Fitting a minibinder to an acidic, aromatic surface

A surface that mixes carboxylates with aromatic rings poses a chemical problem: a partner must cover the rings without stranding charges away from water. Such was the site on this target, the [ribosomal protein bS18]-alanine N-acetyltransferase from Deferribacter.

The target sequence, possibly a single domain, was: MIRLATHNDLEDIYNIEVEVYDDPWSLESFENELESSTSYVYVYEEEQIIGFVIYWDLGEEVEIANIAVKKSFQGKGVGRKLLDFVLNNTDALYYYLEVESNNEKAIKLYTSFGFLEYNFRKHYYGLNRHAKLMKLIKG

The 70-residue minibinder began as: MSELRALTELSLLRAFVRFLRETPINPDVEAFFDEFIRYLRDQGFEVLDSDRERIYRFFLRWRDEKGRRQ

Predicted structure:
């Protein structure tokens, strides 16, 4: 089940974040997202929280700011369901994200939804850590 | 009638994500902030000296969420 996150979910979301990413967002960043009027934080919950997505609703554009799936539950379509939820739960013309250029699994997922690279940024995430900037035109 | 764009949280965030799409990330935080201020003015925002600290706190918060993950 995908539902809006509450402050009670912060520790679980943060634990997924630090498990998945080498340079995680801070706990304070997730607190700020829960309190922001432009940010929407959703969790994928079965018996436990196993994934989350954060998007920014900017009107005609949606920025997919963060998405992660607990490692033990990766490869089971959770990321696909989270992304599909964002696209069906919003009504924007353009959807944007950035992904590390060597993250082949994530890039394959985004491409399957019709996301296309529109730019490439060298050293975006640090020295020799590049980003693909991807866009989906839905409307 | 001549109008400058308002500095709201929504308009700042929209401008910031577009700035990041169009501008290479500068690891010199202060220089990058000055680039963002210039971008805001180029986009028609009225940026007073009194606005700079508020925009800087916004910039630091959202910059840490973009472009710094490994």
């Amino acid at each position: 089940m995908i539902r809006l996150a509450t402050h009670n979910d912060l520790e679980d979301i943060y634990n997924i974040e630090v498990e998945v990413y080498d340079d995680p967002w801070s706990l304070e960043s997730f607190e700020n997202e829960l309190e922001s009027s432009t940010s929407y934080v959703y969790v994928y919950e079965e018996e436990q929280i196993i994934g989350f997505v954060i998007y920014w609703d900017l009107g005609e554009e949606v920025e997919i700011a963060n998405i992660a799936v607990k490692k033990s539950f990766q490869g089971k379509g959770v990321g696909r369901k989270l992304l599909d939820f964002v696209l069906n739960n919003t009504d924007a013309l353009y959807y944007y994200l950035e992904v590390e250029s060597n993250n082949e699994k994530a890039i394959k997922l985004y491409t399957s939804f019709g996301f296309l690279e529109y730019n490439f940024r060298k050293h975006y995430y640090g020295l020799n850590r590049h980003a693909k900037l991807m866009k989906l035109i839905k409307g | 009638m001549s109008e400058l764009r308002a500095l709201t949280e929504l308009s700042l965030l929209r401008a910031f994500v577009r700035f990041l799409r169009e501008t290479p990330i500068n690891p010199d935080v202060e220089a990058f902030f000055d680039e963002f201020i210039r971008y805001l003015r180029d986009q028609g925002f009225e940026v007073l000296d009194s606005d700079r600290e508020r925009i800087y706190r916004f910039f630091l918060r959202w910059r840490d969420e973009k472009g710094r993950r490994q």

Every structure and binding verdict here came from computation, not experiment. Each mutant was built on and compared with the best design so far, the working design.

The binder change E65Y, in helix 3, ranked about the same and was not kept. Glu65 had sat close to the like charge of target Glu33. Tyrosine hydrogen-bonded to that residue and reached target Trp56, but lost a backbone hydrogen bond to target Trp25, so the effects may have cancelled.

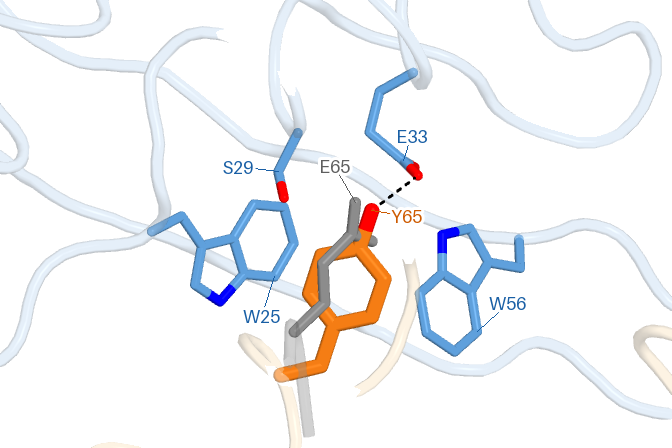
E65Y, with the old side chain gray, the new one orange, and target Trp25, Ser29, Glu33 and Trp56 blue. Each close-up shows one of several predicted models, with close polar atoms joined by dashes; the text follows the consensus of the predictions, so the two can differ.

Together, E22D and K66L ranked far worse. Binder Glu22 had only grazed target Arg121, whereas binder Lys66 had formed salt bridges with target Glu63 and Glu98. Losing those was a plausible cause, but the mutant could not be placed reliably on the target.

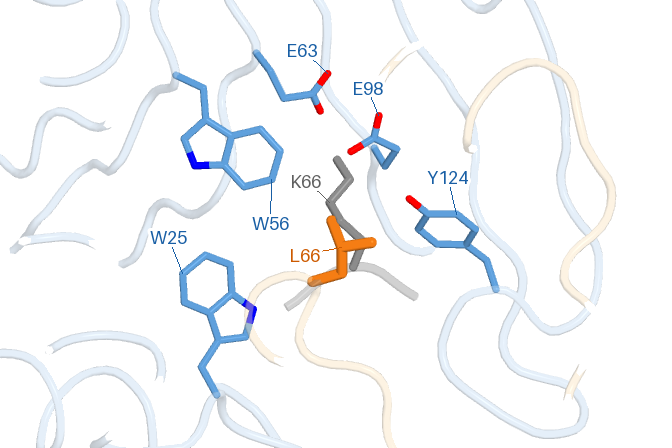
K66L, with target Trp56, Glu63 and Glu98.

R69M, in the binder's tail, left the prediction essentially unchanged. Arginine's contacts had included a salt bridge to target Glu17 and a hydrogen bond to target Asn66, while methionine touched only target Tyr125. The contacts did not explain why so much could be spared.

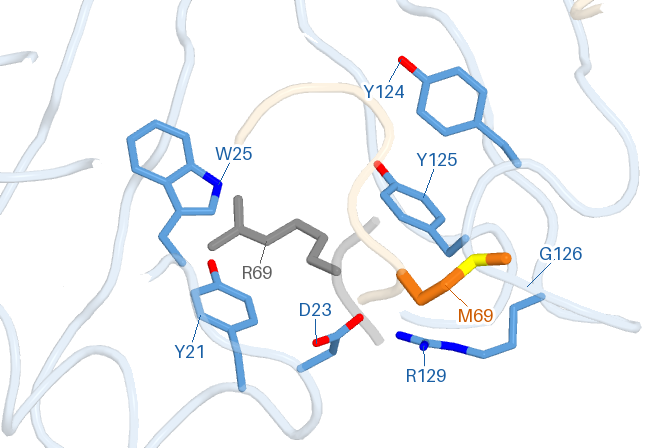
R69M, with target Tyr21, Asp23 and Tyr125.

The mutant carrying R21N and E65D was a far poorer predicted binder. Binder Arg21, in helix 1, had paired with target Glu61 and Glu63. Asparagine removed that charge, while aspartate kept binder position 65 acidic. No dependable complex emerged, and neither change could be blamed alone.

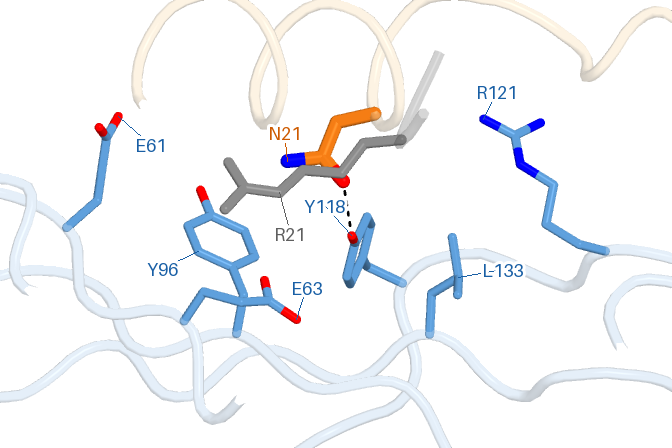
R21N, with target Glu61, Glu63 and Tyr96.

E65L came out far ahead in the prediction and became the working design. Leucine kept the backbone hydrogen bond to target Trp25 and lay against both that ring and target Trp56, although binder Arg21 lost a backbone bond to target Arg121. A compact hydrocarbon probably suited the tryptophans while ending the repulsion from target Glu33.

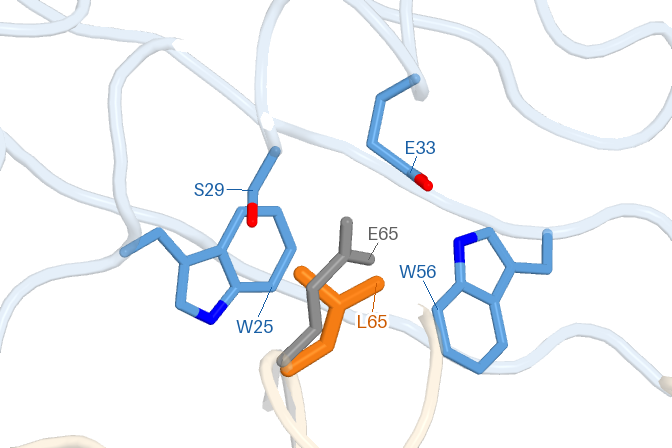
E65L, with target Trp25, Glu33 and Trp56.

Combining L65F with R69I ranked far worse. Phenylalanine touched target Trp25 but not Trp56, and isoleucine held none of arginine's contacts. The binder shifted, gaining hydrogen bonds to target serines while its Lys66 parted from target Trp56, Glu63 and Glu98.

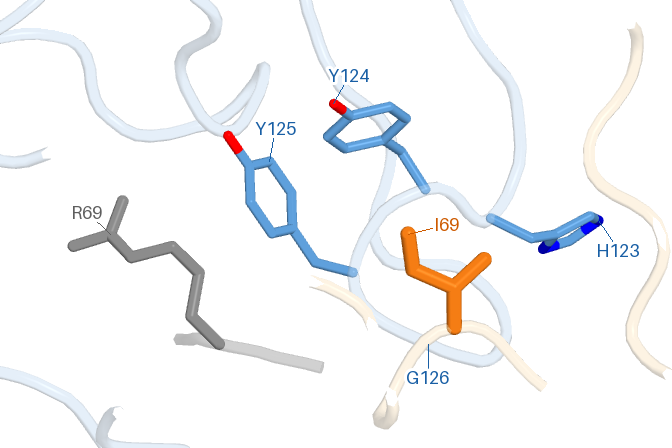
R69I, with the old binder laid onto the new pose, and target Tyr124 and Tyr125.

L65F alone was also predicted to bind far worse. The ring reached both target tryptophans and target Ala65, but the binder again moved, and its Lys66 lost target Trp56 and Glu63. Phenylalanine apparently could not occupy leucine's place without disturbing its neighbour.

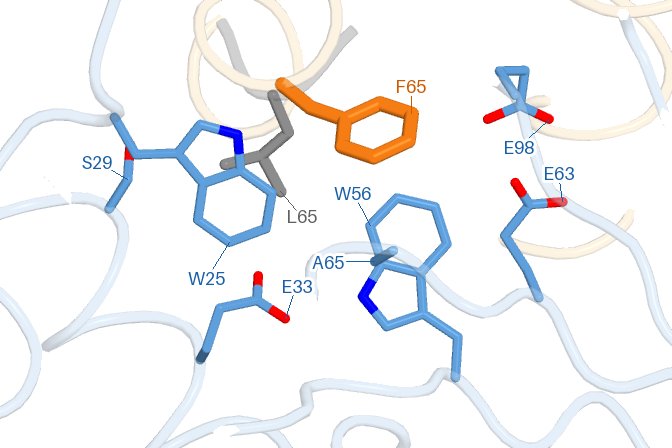
L65F, with target Trp25, Trp56, Glu63 and Ala65.

L65I ranked worse. Isoleucine preserved leucine's contacts, yet binder Lys66 lost its packing against target Glu98, and binder Arg69 left target Trp25. Since the side chains are isomers, shape probably mattered, with branching beside the backbone fitting less comfortably.

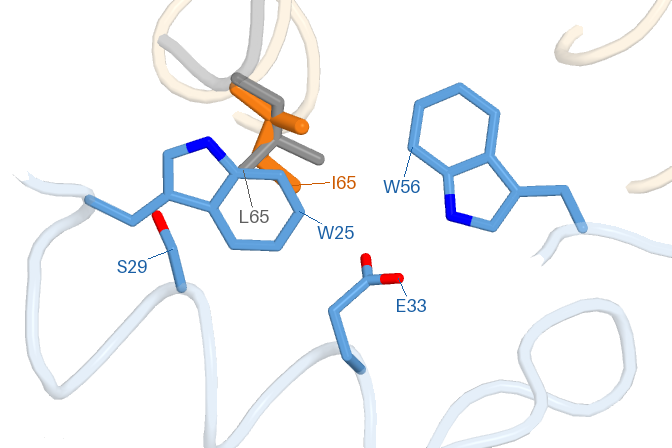
L65I, with target Trp25 and Trp56.

Q70Y came out about level and was set aside. The binder's terminal residue exchanged target Tyr21 for Gly126, while its Arg69 slipped off target Trp25, suggesting that the tip contributed little either way.

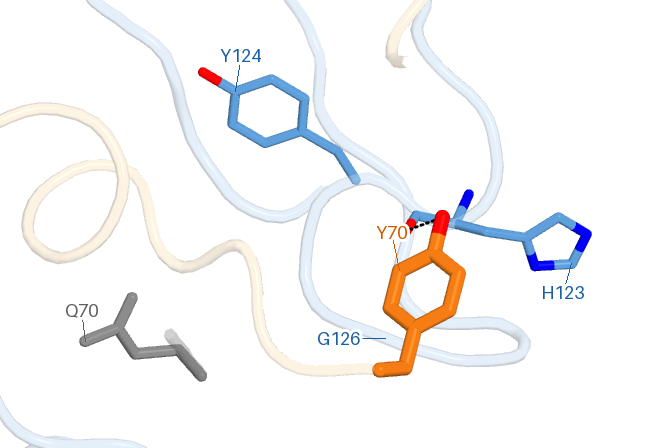
Q70Y, with the old binder laid onto the new pose, and target His123, Tyr124 and Gly126.

G67L gave a better predicted binder and was carried forward. Like glycine, leucine only brushed target Tyr124 and Tyr125, adding a faint touch on target Asp23. Elsewhere, binder Val17 met target Glu63, and binder Arg69 traded target Trp25 for a hydrogen bond to the backbone of target Ala65. The benefit may have been indirect, since leucine favors a helix more than glycine does.

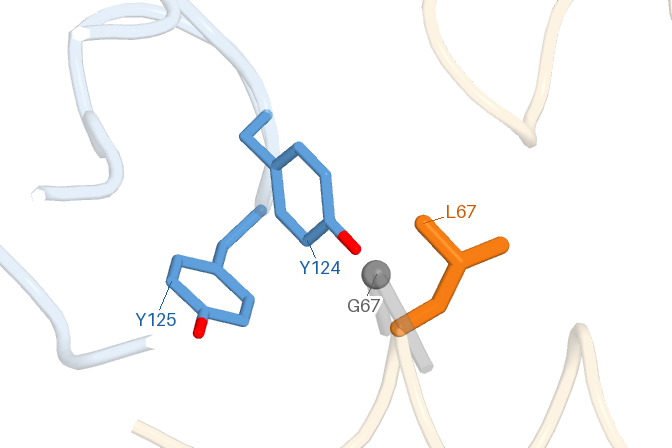
G67L, with target Tyr124 and Tyr125.

With R68F, the ranking hardly moved. Phenylalanine stayed against target Asp23 but gave up arginine's salt bridge to it and its contact with target Trp25. A new backbone hydrogen bond between binder Arg69 and target Asp23 may have compensated.

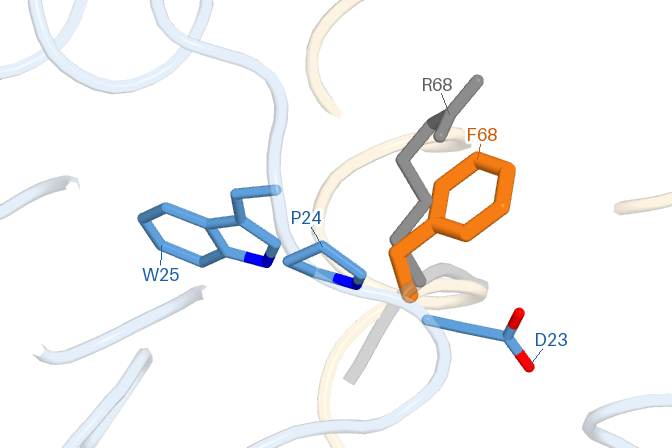
R68F, with target Asp23, Pro24 and Trp25.

K66L by itself came out far behind in the prediction. Leucine still touched target Trp56 and Glu63, but could not form lysine's salt bridges to target Glu63 and Glu98. Binder Val17, Leu20 and Arg68 also lost contacts. This acidic patch seemed to need a countercharge, which nonpolar packing could not replace.

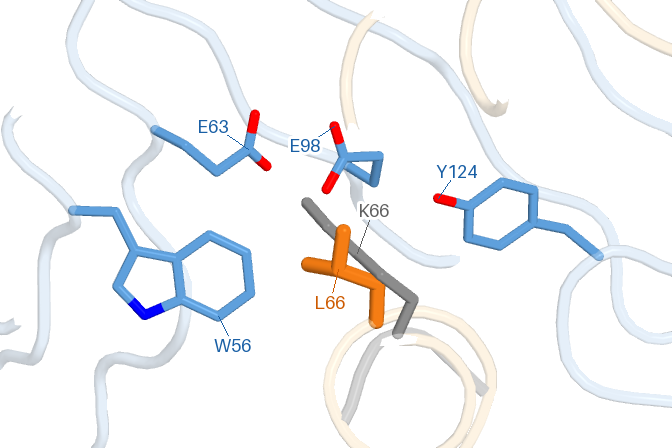
K66L, with target Trp56, Glu63, Glu98 and Tyr124.

R18A, in helix 1, was predicted to bind about as well and was not adopted. Alanine gave up a salt bridge to target Glu61, while binder Arg14 settled against target Leu58. The bridge looked dispensable, perhaps because binder Arg21 paired with the same carboxylate.

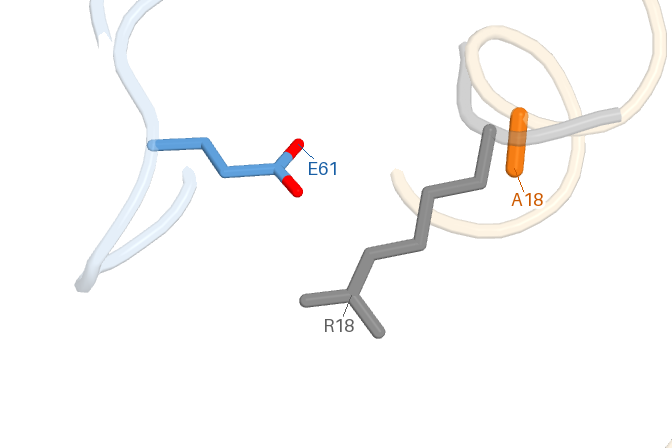
R18A, with target Glu61.

The pair R14H and L67F ranked alongside the working design. Histidine replaced arginine's hydrogen bond to the backbone of target Leu58 with one to target Glu61, and rested against both residues. Phenylalanine met target Tyr124 more fully than leucine had, but the new contacts brought no net advantage.

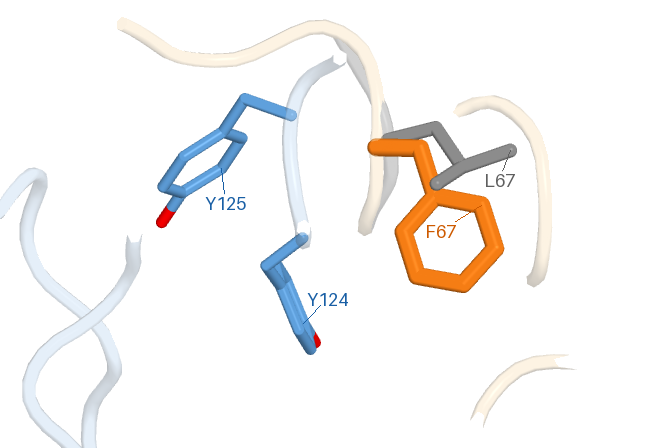
L67F, with target Tyr124 and Tyr125.

E9D made no appreciable difference to the prediction. Binder Glu9 had hydrogen-bonded to target Ser36, and the shorter aspartate found no lasting partner. That bond probably offered little over bonding to water.

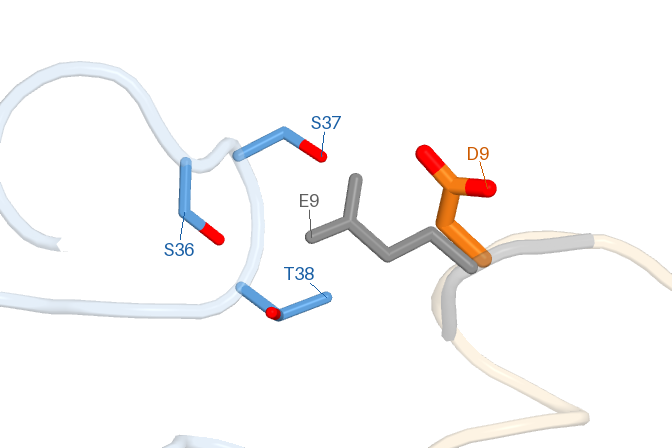
E9D, with target Ser36, Ser37 and Thr38.

V17L with N26S ranked better, and both entered the working design. Leucine touched target Trp56 and Glu63, as valine had, while serine dropped asparagine's contacts with target Arg121, Lys122 and Tyr124. Binder Lys66 lost some packing, but binder Arg68 gained a salt bridge to target Glu17 and contacts with target Tyr21 and the Asp23 backbone. Fuller packing by leucine or the rearranged tail might have helped, though neither change was tested alone.

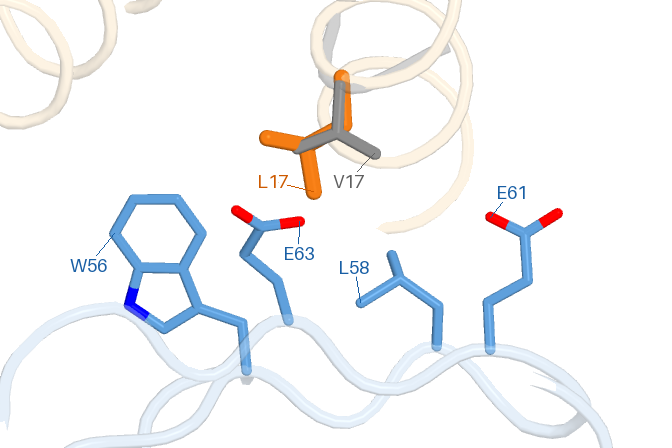
V17L, with target Trp56, Leu58 and Glu63.

L10Q and F45L together made a poorer predicted binder. Glutamine kept leucine's contacts with target Thr38 and Leu58 and added a hydrogen bond to the backbone of target Asp57. Binder position 45 stayed off the interface, yet binder Arg68 lost its recent gains. A polar group beside target Leu58, or altered packing within the binder, could have been responsible.

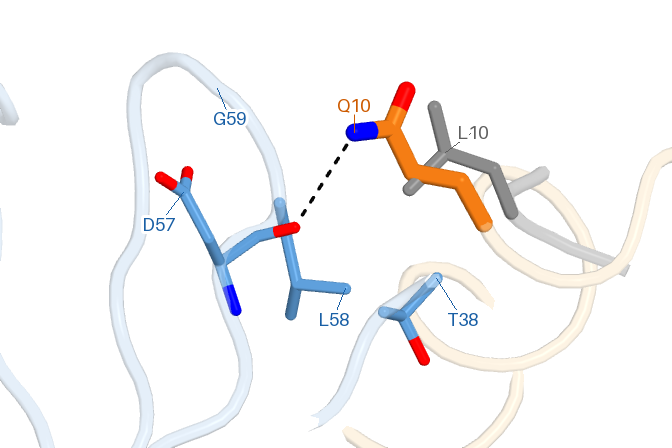
L10Q, with target Thr38, Asp57 and Leu58.

R14L with R68H came out behind in the prediction. Leucine lay against target Leu58 and Glu61 without arginine's hydrogen bond, and binder Leu10 lost target Leu58. Histidine kept only target Asp23 from arginine's broad network. Binder Arg69 took over target Glu17, Tyr21 and Asn66 but released the Tyr124 backbone, and the cost could not be assigned to either change.

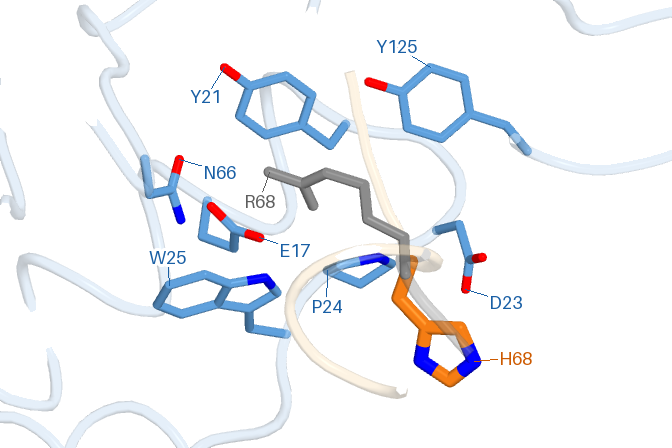
R68H, with target Glu17, Tyr21, Asp23 and Asn66.

The best design overall carried V17L, N26S, E65L and G67L. It had a confidently modelled interface and was predicted to bind far better than the start.

Its sequence was: MSELRALTELSLLRAFLRFLRETPISPDVEAFFDEFIRYLRDQGFEVLDSDRERIYRFFLRWRDLKLRRQ

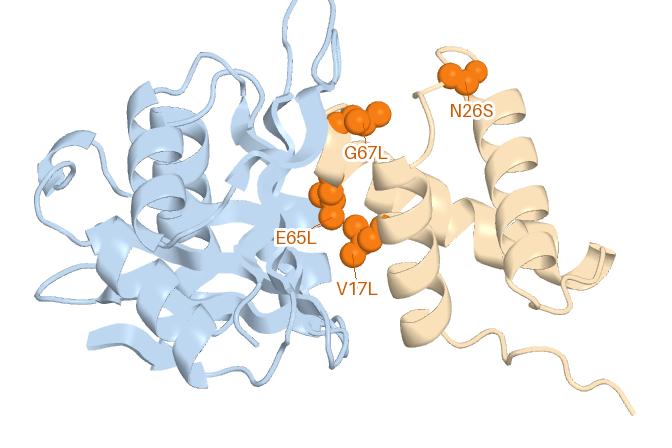
The final complex, with the target pale blue, the binder pale orange, and side chains that differ from the start as orange spheres.

The predictions favored a nonpolar centre flanked by positive charge. Binder position 65 did best as leucine against target Trp25 and Trp56, with lysine at 66 answering target Glu63 and Glu98. Along binder helix 1, leucines at 10, 13 and 17 covered the patch around target Trp56 and Leu58, and binder Arg21 paired with target Glu61 and Glu63, although their separate contributions were not isolated. Leucine was preferred to glycine at binder position 67, and the best design placed its Arg68 by target Glu17, though single tail arginines had proved replaceable in earlier designs. Binder positions 9, 18 and 70 tolerated the changes tried. The predictions argued against acidic, aromatic or beta-branched side chains in place of binder Leu65, and against trading the charge of binder Lys66 for hydrocarbon.